The target is the probable nicotinate-nucleotide adenylyltransferase of Herminiimonas arsenicoxydans.

Target sequence: MKSVTRCIALLGGSFDPVHNGHVALADYFVALLKPDELRVIPAGNPWQKHGLQASGQDRMAMVRSAFSTQKVTVNIDQQEILRPSATYTIDTLRAIRQELGPHASIVFLMGADQLQHLNTWQEWQHMFDYAHICAASRPGFAMDAAHIPTEVAQEFTRRTGTPEQIRTTPQGLAYLAPNLAVDISATAIRAALQRGERPTSQLPLGVLDYIEQHHLYKS

Starting minibinder sequence: QRPGELTEAEVEAKIAQLKRWLAEVQAMLRAAKVAYEASQGASGKEYEEAAERVRVLEEEVGGNKMQIALAKKLLRTLKKERKRRERQQ

The two are predicted to dock like this:
Amino acid sequence: MKSVTRCIALLGGSFDPVHNGHVALADYFVALLKPDELRVIPAGNPWQKHGLQASGQDRMAMVRSAFSTQKVTVNIDQQEILRPSATYTIDTLRAIRQELGPHASIVFLMGADQLQHLNTWQEWQHMFDYAHICAASRPGFAMDAAHIPTEVAQEFTRRTGTPEQIRTTPQGLAYLAPNLAVDISATAIRAALQRGERPTSQLPLGVLDYIEQHHLYKS
Amino acid sequence: QRPGELTEAEVEAKIAQLKRWLAEVQAMLRAAKVAYEASQGASGKEYEEAAERVRVLEEEVGGNKMQIALAKKLLRTLKKERKRRERQQ
């Protein structure tokens, strides 16, 4: 069997706006896995008024700013924004696997609190056919108190791998990491901005500058 | 029993495996901490690299403990389900 040629970490999200919690999640796994590329994948620009407030282009610009100081190569992937219809993560993973071929390590990053609902995602078990899944929790996340569906616990336990195994194999492994240092909510940030506050501890400076220059999240 | 799912015995074996890995990472962390302490007179780059290695290994210890906690939670769930079925028979 031929060895993995490179490792690509994927960070999905709405990024409405991108914030220091997203950056912290990426930083954690970049340090742990040392991927060759971090691919940031903003969610599509769904039509729904009650879904996303900033446009896909504004969210792209903010993501570019938030990750501009990363030492790893960053690729901002527009494929979900450009799709005309609803996007499932499984579709994005299939596209990326086809692009990169069978020998790249692909690692999908998520918050550990997403594990509580992972089994509701379209074809969630087949995500492991295309990628590894690595999750990290926020401060205060308690494994004993969290409701992790039995089938999700089965998959994560069965598929547990080391960071070295994850970076050197194409897909199929799972990893669960301890608390990140930050507990940040885009909803709380948007509310603070609507009140005229400047949440400087929760946003990268360049993101806050962009928000102010473009008058985002104002009533 | 569903195909591909771990049995109680397989979960116990996985926990034992993870505990062996945890012990190995903890040994590496202890060694990394000694090297970090010894680097205080070295160049800033050597000091920073030693500090980074400690940080990464501390995260691996934490991650391994989280994976063990998840496996233990699964084991408890499987045991409760088995006892419930046994009472219904």
């Amino acid at each position: 069997m031929k060895s993995v040629t490179r490792c690509i970490a994927l960070l999905g999200g709405s990024f409405d706006p991108v914030h220091n919690g997203h950056v912290a999640l990426a930083d954690y796994f970049v340090a742990l896995l040392k991927p060759d590329e971090l691919r940031v994948i903003p969610a599509g620009n769904p039509w729904q008024k009650h879904g996303l407030q900033a446009s896909g282009q504004d969210r792209m610009a903010m993501v570019r700013s938030a990750f501009s100081t990363q030492k790893v190569t960053v690729n901002i992937d527009q494929q979900e924004i450009l799709r005309p219809s609803a996007t499932y993560t499984i579709d994005t993973l299939r596209a990326i696997r086809q692009e990169l071929g069978p020998h790249a390590s692909i690692v999908f990053l998520m918050g550990a609190d997403q594990l509580q609902h992972l089994n509701t995602w379209q074809e969630w078990q087949h995500m492991f056919d295309y990628a590894h899944i690595c999750a990290a929790s926020r401060p205060g996340f308690a494994m004993d108190a969290a409701h992790i569906p039995t089938e999700v616990a089965q998959e994560f336990t069965r598929r547990t791998g080391t960071p070295e195994q994850i970076r050197t194999t194409p897909q199929g492994l799972a990893y669960l990491a301890p608390n990140l240092a930050v507990d940040i909510s885009a909803t709380a940030i948007r509310a603070a901005l609507q009140r005229g506050e400047r949440p400087t501890s929760q946003l990268p400076l360049g993101v806050l500058d962009y928000i102010e220059q473009h008058h985002l999240y104002k009533s | 029993q569903r195909p591909g799912e771990l049995t109680e015995a397989e979960v116990e074996a996985k926990i034992a495996q993870l505990k062996r890995w945890l012990a190995e990472v903890q040994a590496m962390l202890r060694a990394a901490k000694v090297a970090y302490e010894a680097s205080q007179g070295a160049s800033g780059k050597e000091y920073e690299e030693a500090a980074e290695r400690v940080r990464v290994l501390e995260e691996e210890v934490g991650g391994n403990k989280m994976q063990i906690a998840l496996a233990k939670k699964l084991l408890r769930t499987l045991k409760k389900e088995r006892k419930r079925r046994e009472r219904q028979q």

All structures and binding effects described here are computer predictions, not measurements.

The first step is M66H, in the binder's second helix, where methionine rests against the target's L176, A177 and P178. The modelled interface deteriorates. Histidine keeps these neighbours, reaches N179 and hydrogen-bonds to the A177 backbone, but binder L70 loses target F156. A rigid, polar ring probably suits this largely nonpolar patch less well than a flexible, hydrophobic chain.

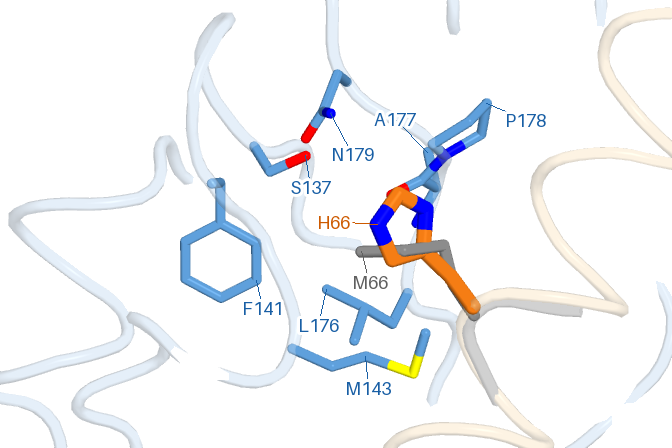
M66H near target L176, A177 and P178, with the old side chain in gray, the new one in orange and target residues in blue. Here and below, any dashes link polar atoms that lie close in one sampled model; the text follows the consensus of the predictions, so the two can differ.

Next comes E48R, at a second-helix glutamate with no lasting contact with the target. Here the modelled interface improves, and the mutant becomes the parent sequence. Arginine makes no lasting contact either, so any effect is presumably indirect, perhaps through overall charge or helix stability.

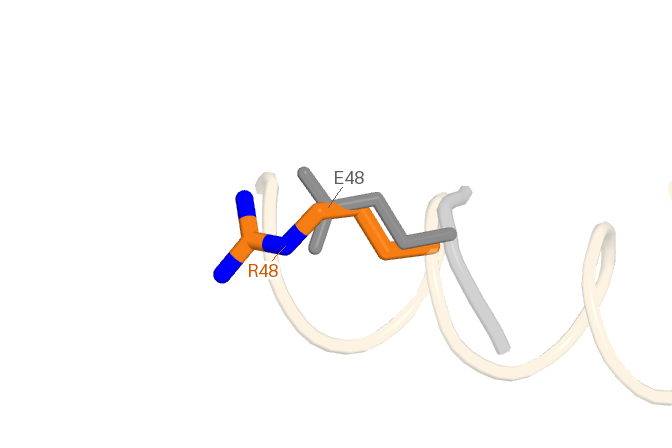
E48R, with no target residue near enough to be drawn.

Q67N shortens a second-helix glutamine that lies against target T160, Y175 and L176. The result is a better modelled interface, and N67 joins the parent sequence. Asparagine gives up Y175 but hydrogen-bonds to the L176 backbone. In the binder's first helix, K14 now touches target T160 and bonds to its backbone, while W21 reaches target Q165. The shorter amide seems well placed to pair with the edge of the target's strand.

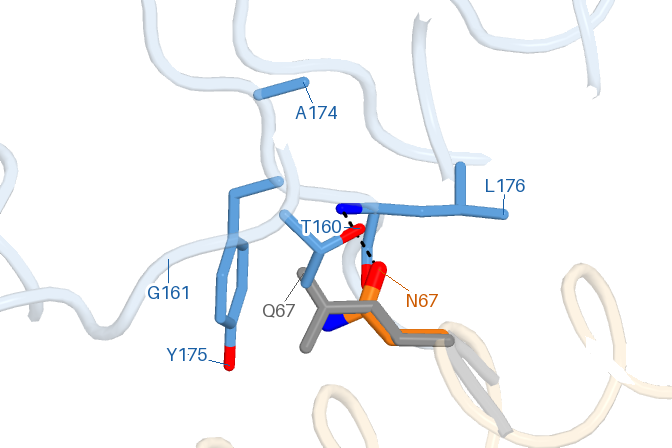
Q67N beside target T160, Y175 and L176.

A69L enlarges a second-helix alanine that sits against target M143. The modelled interface is essentially unchanged, so alanine stays. Leucine only grazes M143, and binder M66 loses target F141. The extra bulk apparently finds no useful packing.

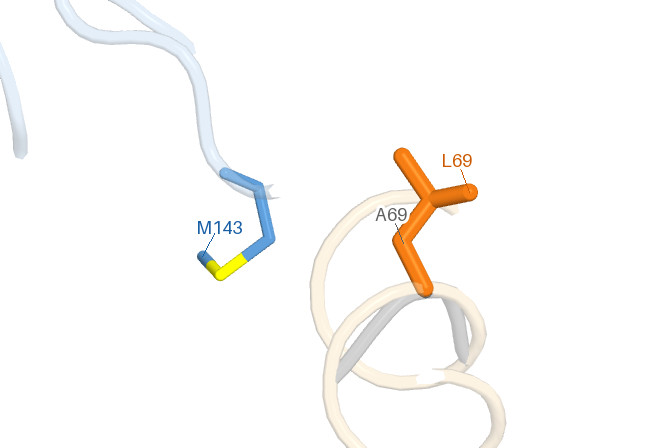
A69L next to target M143.

R76E reverses the charge of a second-helix arginine that forms a salt bridge with target D144. Little changes in the modelled interface overall, and the parent sequence stands. Glutamate has no lasting partner, and binder K73 also loses its bond to the target's M143 backbone. The salt bridge may be worth little because water competes for charged groups at the rim of an interface.

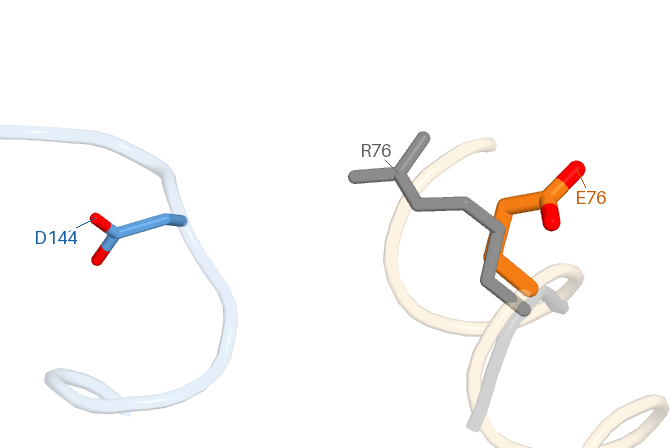
R76E and target D144.

With R55Y, tyrosine replaces a second-helix arginine that merely brushes target A31. The modelled interface holds level, and the mutation is dropped. Tyrosine finds no stable contact, and binder A69 slips off target M143. Position 55 appears too peripheral for a ring to help.

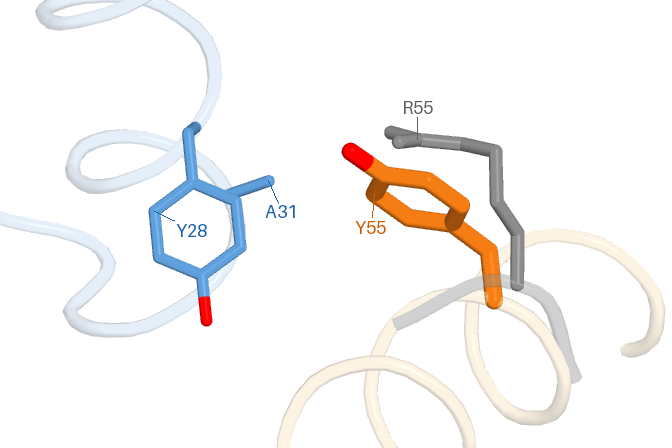
R55Y near target Y28 and A31.

The following step combines L18I/E59M/N64H. L18, in the first helix, touches target T160. In the second helix, E59 lies against target Y28, with a backbone hydrogen bond between them, and N64 grazes target Y175. Together the mutations improve the modelled interface, and all enter the parent sequence.

I18 keeps T160, and H64 settles against target T162. M59 retains the Y28 contacts and extends over target A31 and L32. Binder W21 trades target Q165 for T160, while binder E60 loses L32. Covering a hydrophobic helix face with methionine instead of a charged group is a plausible benefit, but no mutation can be credited separately.

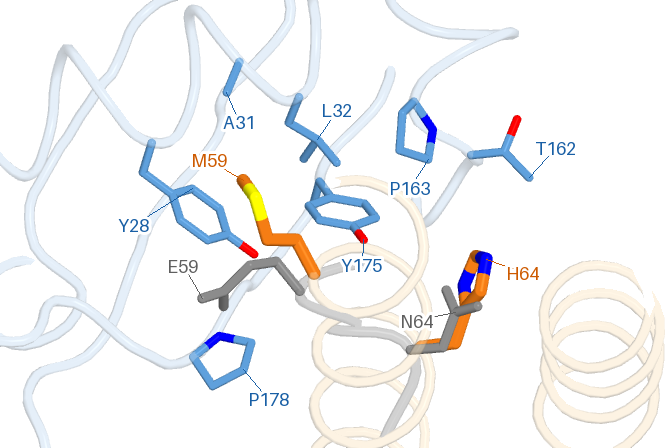
E59M and N64H with target Y28, A31, L32, T162 and Y175.

In L6A/E52W/L70K, the first mutation trims a leucine in the binder's N-terminal loop that touches target T157 and R158 and has a backbone hydrogen bond with Q154. In the second helix, E52 skims target A31, and L70 nestles among target M143, A153, F156 and L176. This set makes the modelled interface deteriorate and is discarded.

W52 rests on A31, but A6 has no lasting contact, and binder G4, E5 and K14 lose contacts too. K70 bonds to the M143 backbone and touches target I148 and L176, leaving A153 and F156. Either loosening the loop or putting a charge in a hydrophobic pocket could explain the decline.

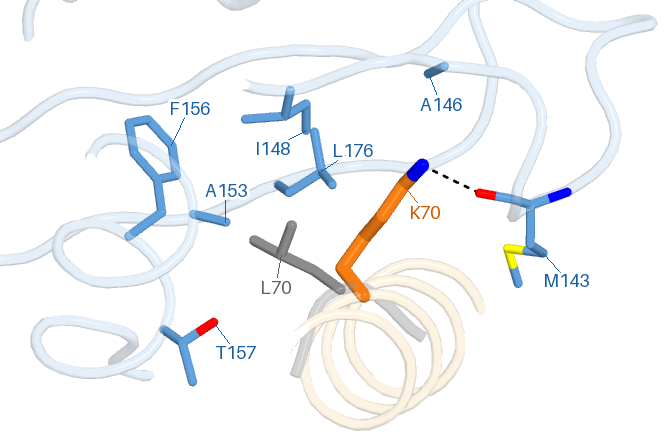
L70K among target M143, I148, A153, F156 and L176.

E52W/K73Q/L74M pairs the same tryptophan with other second-helix mutations. K73 hydrogen-bonds to the backbone of target M143, D144 and A146, and L74 lies on target A153, Q154 and T157. The modelled interface neither improves nor deteriorates, leaving the parent sequence as it is.

W52 again covers A31, Q73 loses the hydrogen bonds, and M74 lets go of T157. Either the lysine's bonds matter less than their appearance suggests, or gains elsewhere offset them. The result also hints that W52 was not the main problem in the previous step.

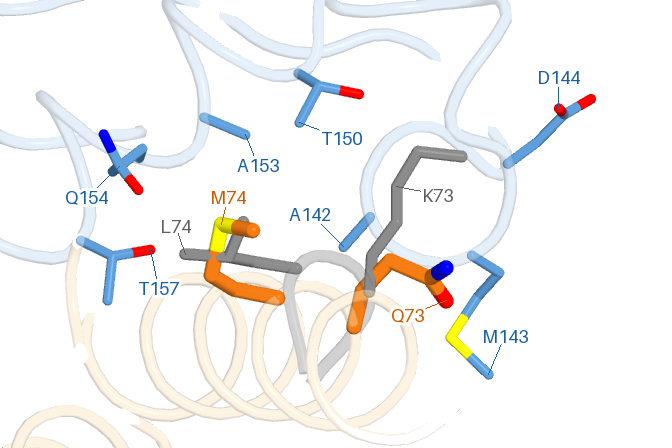
K73Q and L74M near target M143, D144, A153, Q154 and T157.

A69M returns to the alanine facing target M143. No appreciable change in the modelled interface follows, and alanine remains. Methionine touches M143 but gains no new partner. As with leucine, a larger side chain seems to offer nothing here.

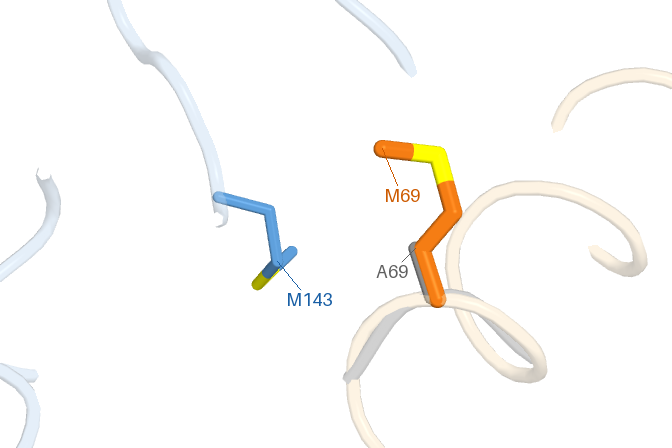
A69M beside target M143.

E60R/M66R/N67Y alters the middle of the second helix. E60 touches target P163, M66 now lies on target M143, L176 and P178, and N67 contacts target T160 and bonds to the L176 backbone. The modelled interface deteriorates sharply, and none of these is kept.

R60 makes only glancing contacts. R66 leaves M143 and hydrogen-bonds to target S137, N179 and the A177 backbone. Y67 bonds to the backbone of target F156 and A174 instead of L176. Binder K14 shifts from target T160 to R158, and H64 loses target T162. Charge at 66 and bulk at 67 may disturb the fit, though the causes cannot be separated. New hydrogen bonds alone do not guarantee a better design.

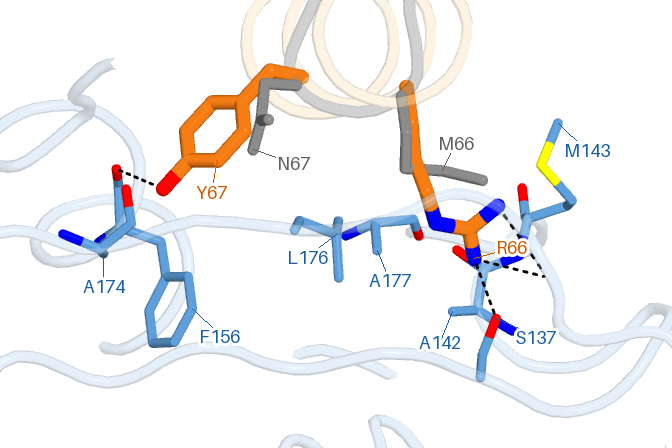
M66R and N67Y among target S137, F156, A174, L176 and A177.

M66L places leucine where methionine meets target M143, L176 and P178. The modelled interface comes out about even, so methionine is retained. Leucine touches L176, A177 and P178, while binder L70 loses L176. Compared with histidine, this suggests that nonpolar character matters more here than exact shape.

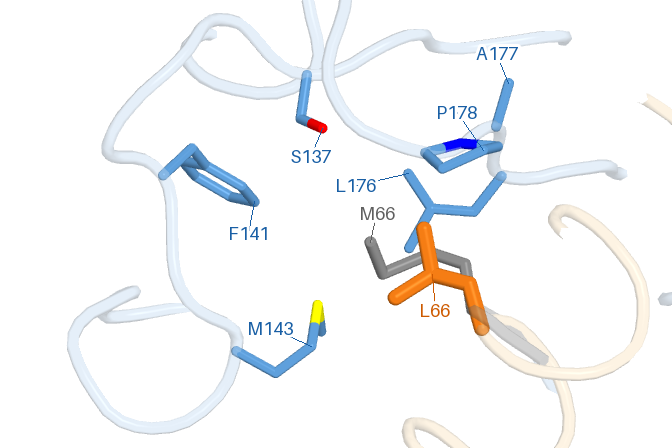
M66L against target M143, L176, A177 and P178.

L6I swaps the loop leucine, which contacts target Q154, T157 and R158, for its isomer. This leaves the modelled interface much the same and is not adopted. Isoleucine keeps the backbone hydrogen bond and lies against Q154 and R158, although binder E5 and K14 each lose some packing. Similar hydrophobic bulk seems enough to hold the loop.

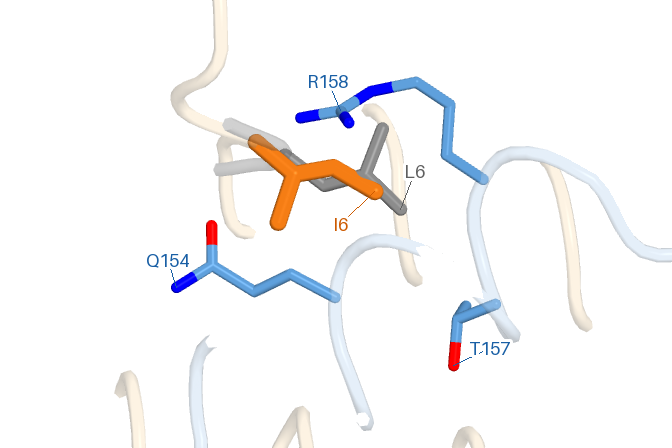
L6I with target Q154, T157 and R158.

L70F introduces a ring where leucine sits among target M143, A153, F156 and L176. Overall the modelled interface is steady, and leucine stays. Phenylalanine keeps these partners and adds target I148, but binder M66 loses M143. The pocket appears to accept a larger hydrophobe without rewarding it.

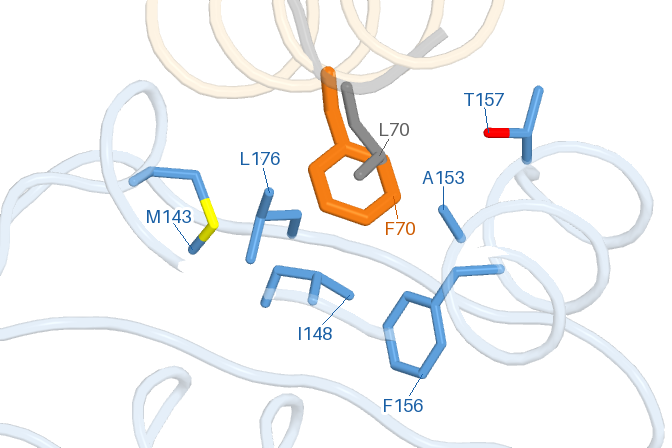
L70F among target M143, I148, A153, F156 and L176.

L78Q replaces a second-helix leucine that only brushes target Q154. The modelled interface shows no real response, and the mutation is left out. Glutamine is just as distant, which probably explains why polarity matters little here.

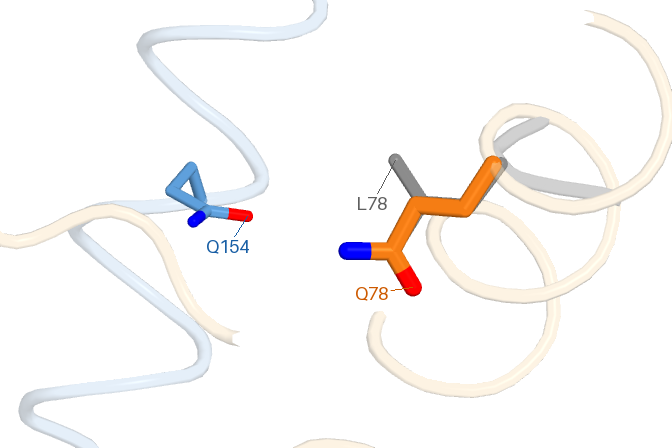
L78Q near target Q154.

The best design carries L18I/E48R/E59M/N64H/Q67N. Its modelled interface is confidently predicted and much improved over the start.

Final sequence: QRPGELTEAEVEAKIAQIKRWLAEVQAMLRAAKVAYEASQGASGKEYREAAERVRVLEMEVGGHKMNIALAKKLLRTLKKERKRRERQQ

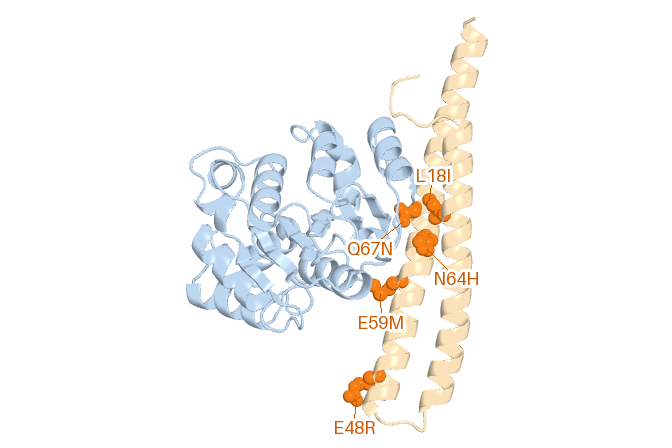
The final complex, with the target in pale blue, the binder in pale orange and side chains that differ from the start as orange spheres.

For this target, the predictions favor nonpolar side chains at binder 66 (methionine or leucine) and 70 (leucine or phenylalanine), covering the target's surface around M143, F156, L176 and P178. Between them, they favor asparagine at 67, bonded to the L176 backbone. Leucine or isoleucine at binder 6 holds the loop by target Q154 and R158, while binder K14, I18, W21 and H64 cover target T160 to T162. M59 over target Y28, A31 and L32 is supported only as part of a combination, as are I18 and H64. R48 is favored despite having no lasting contact.

The substitutions tried at binder 55, 69, 76 and 78 make little predicted difference. The predictions argue against histidine at 66 and, less certainly because they came in combinations, against charge at 66 or 70, arginine at 60, tyrosine at 67 and alanine at 6.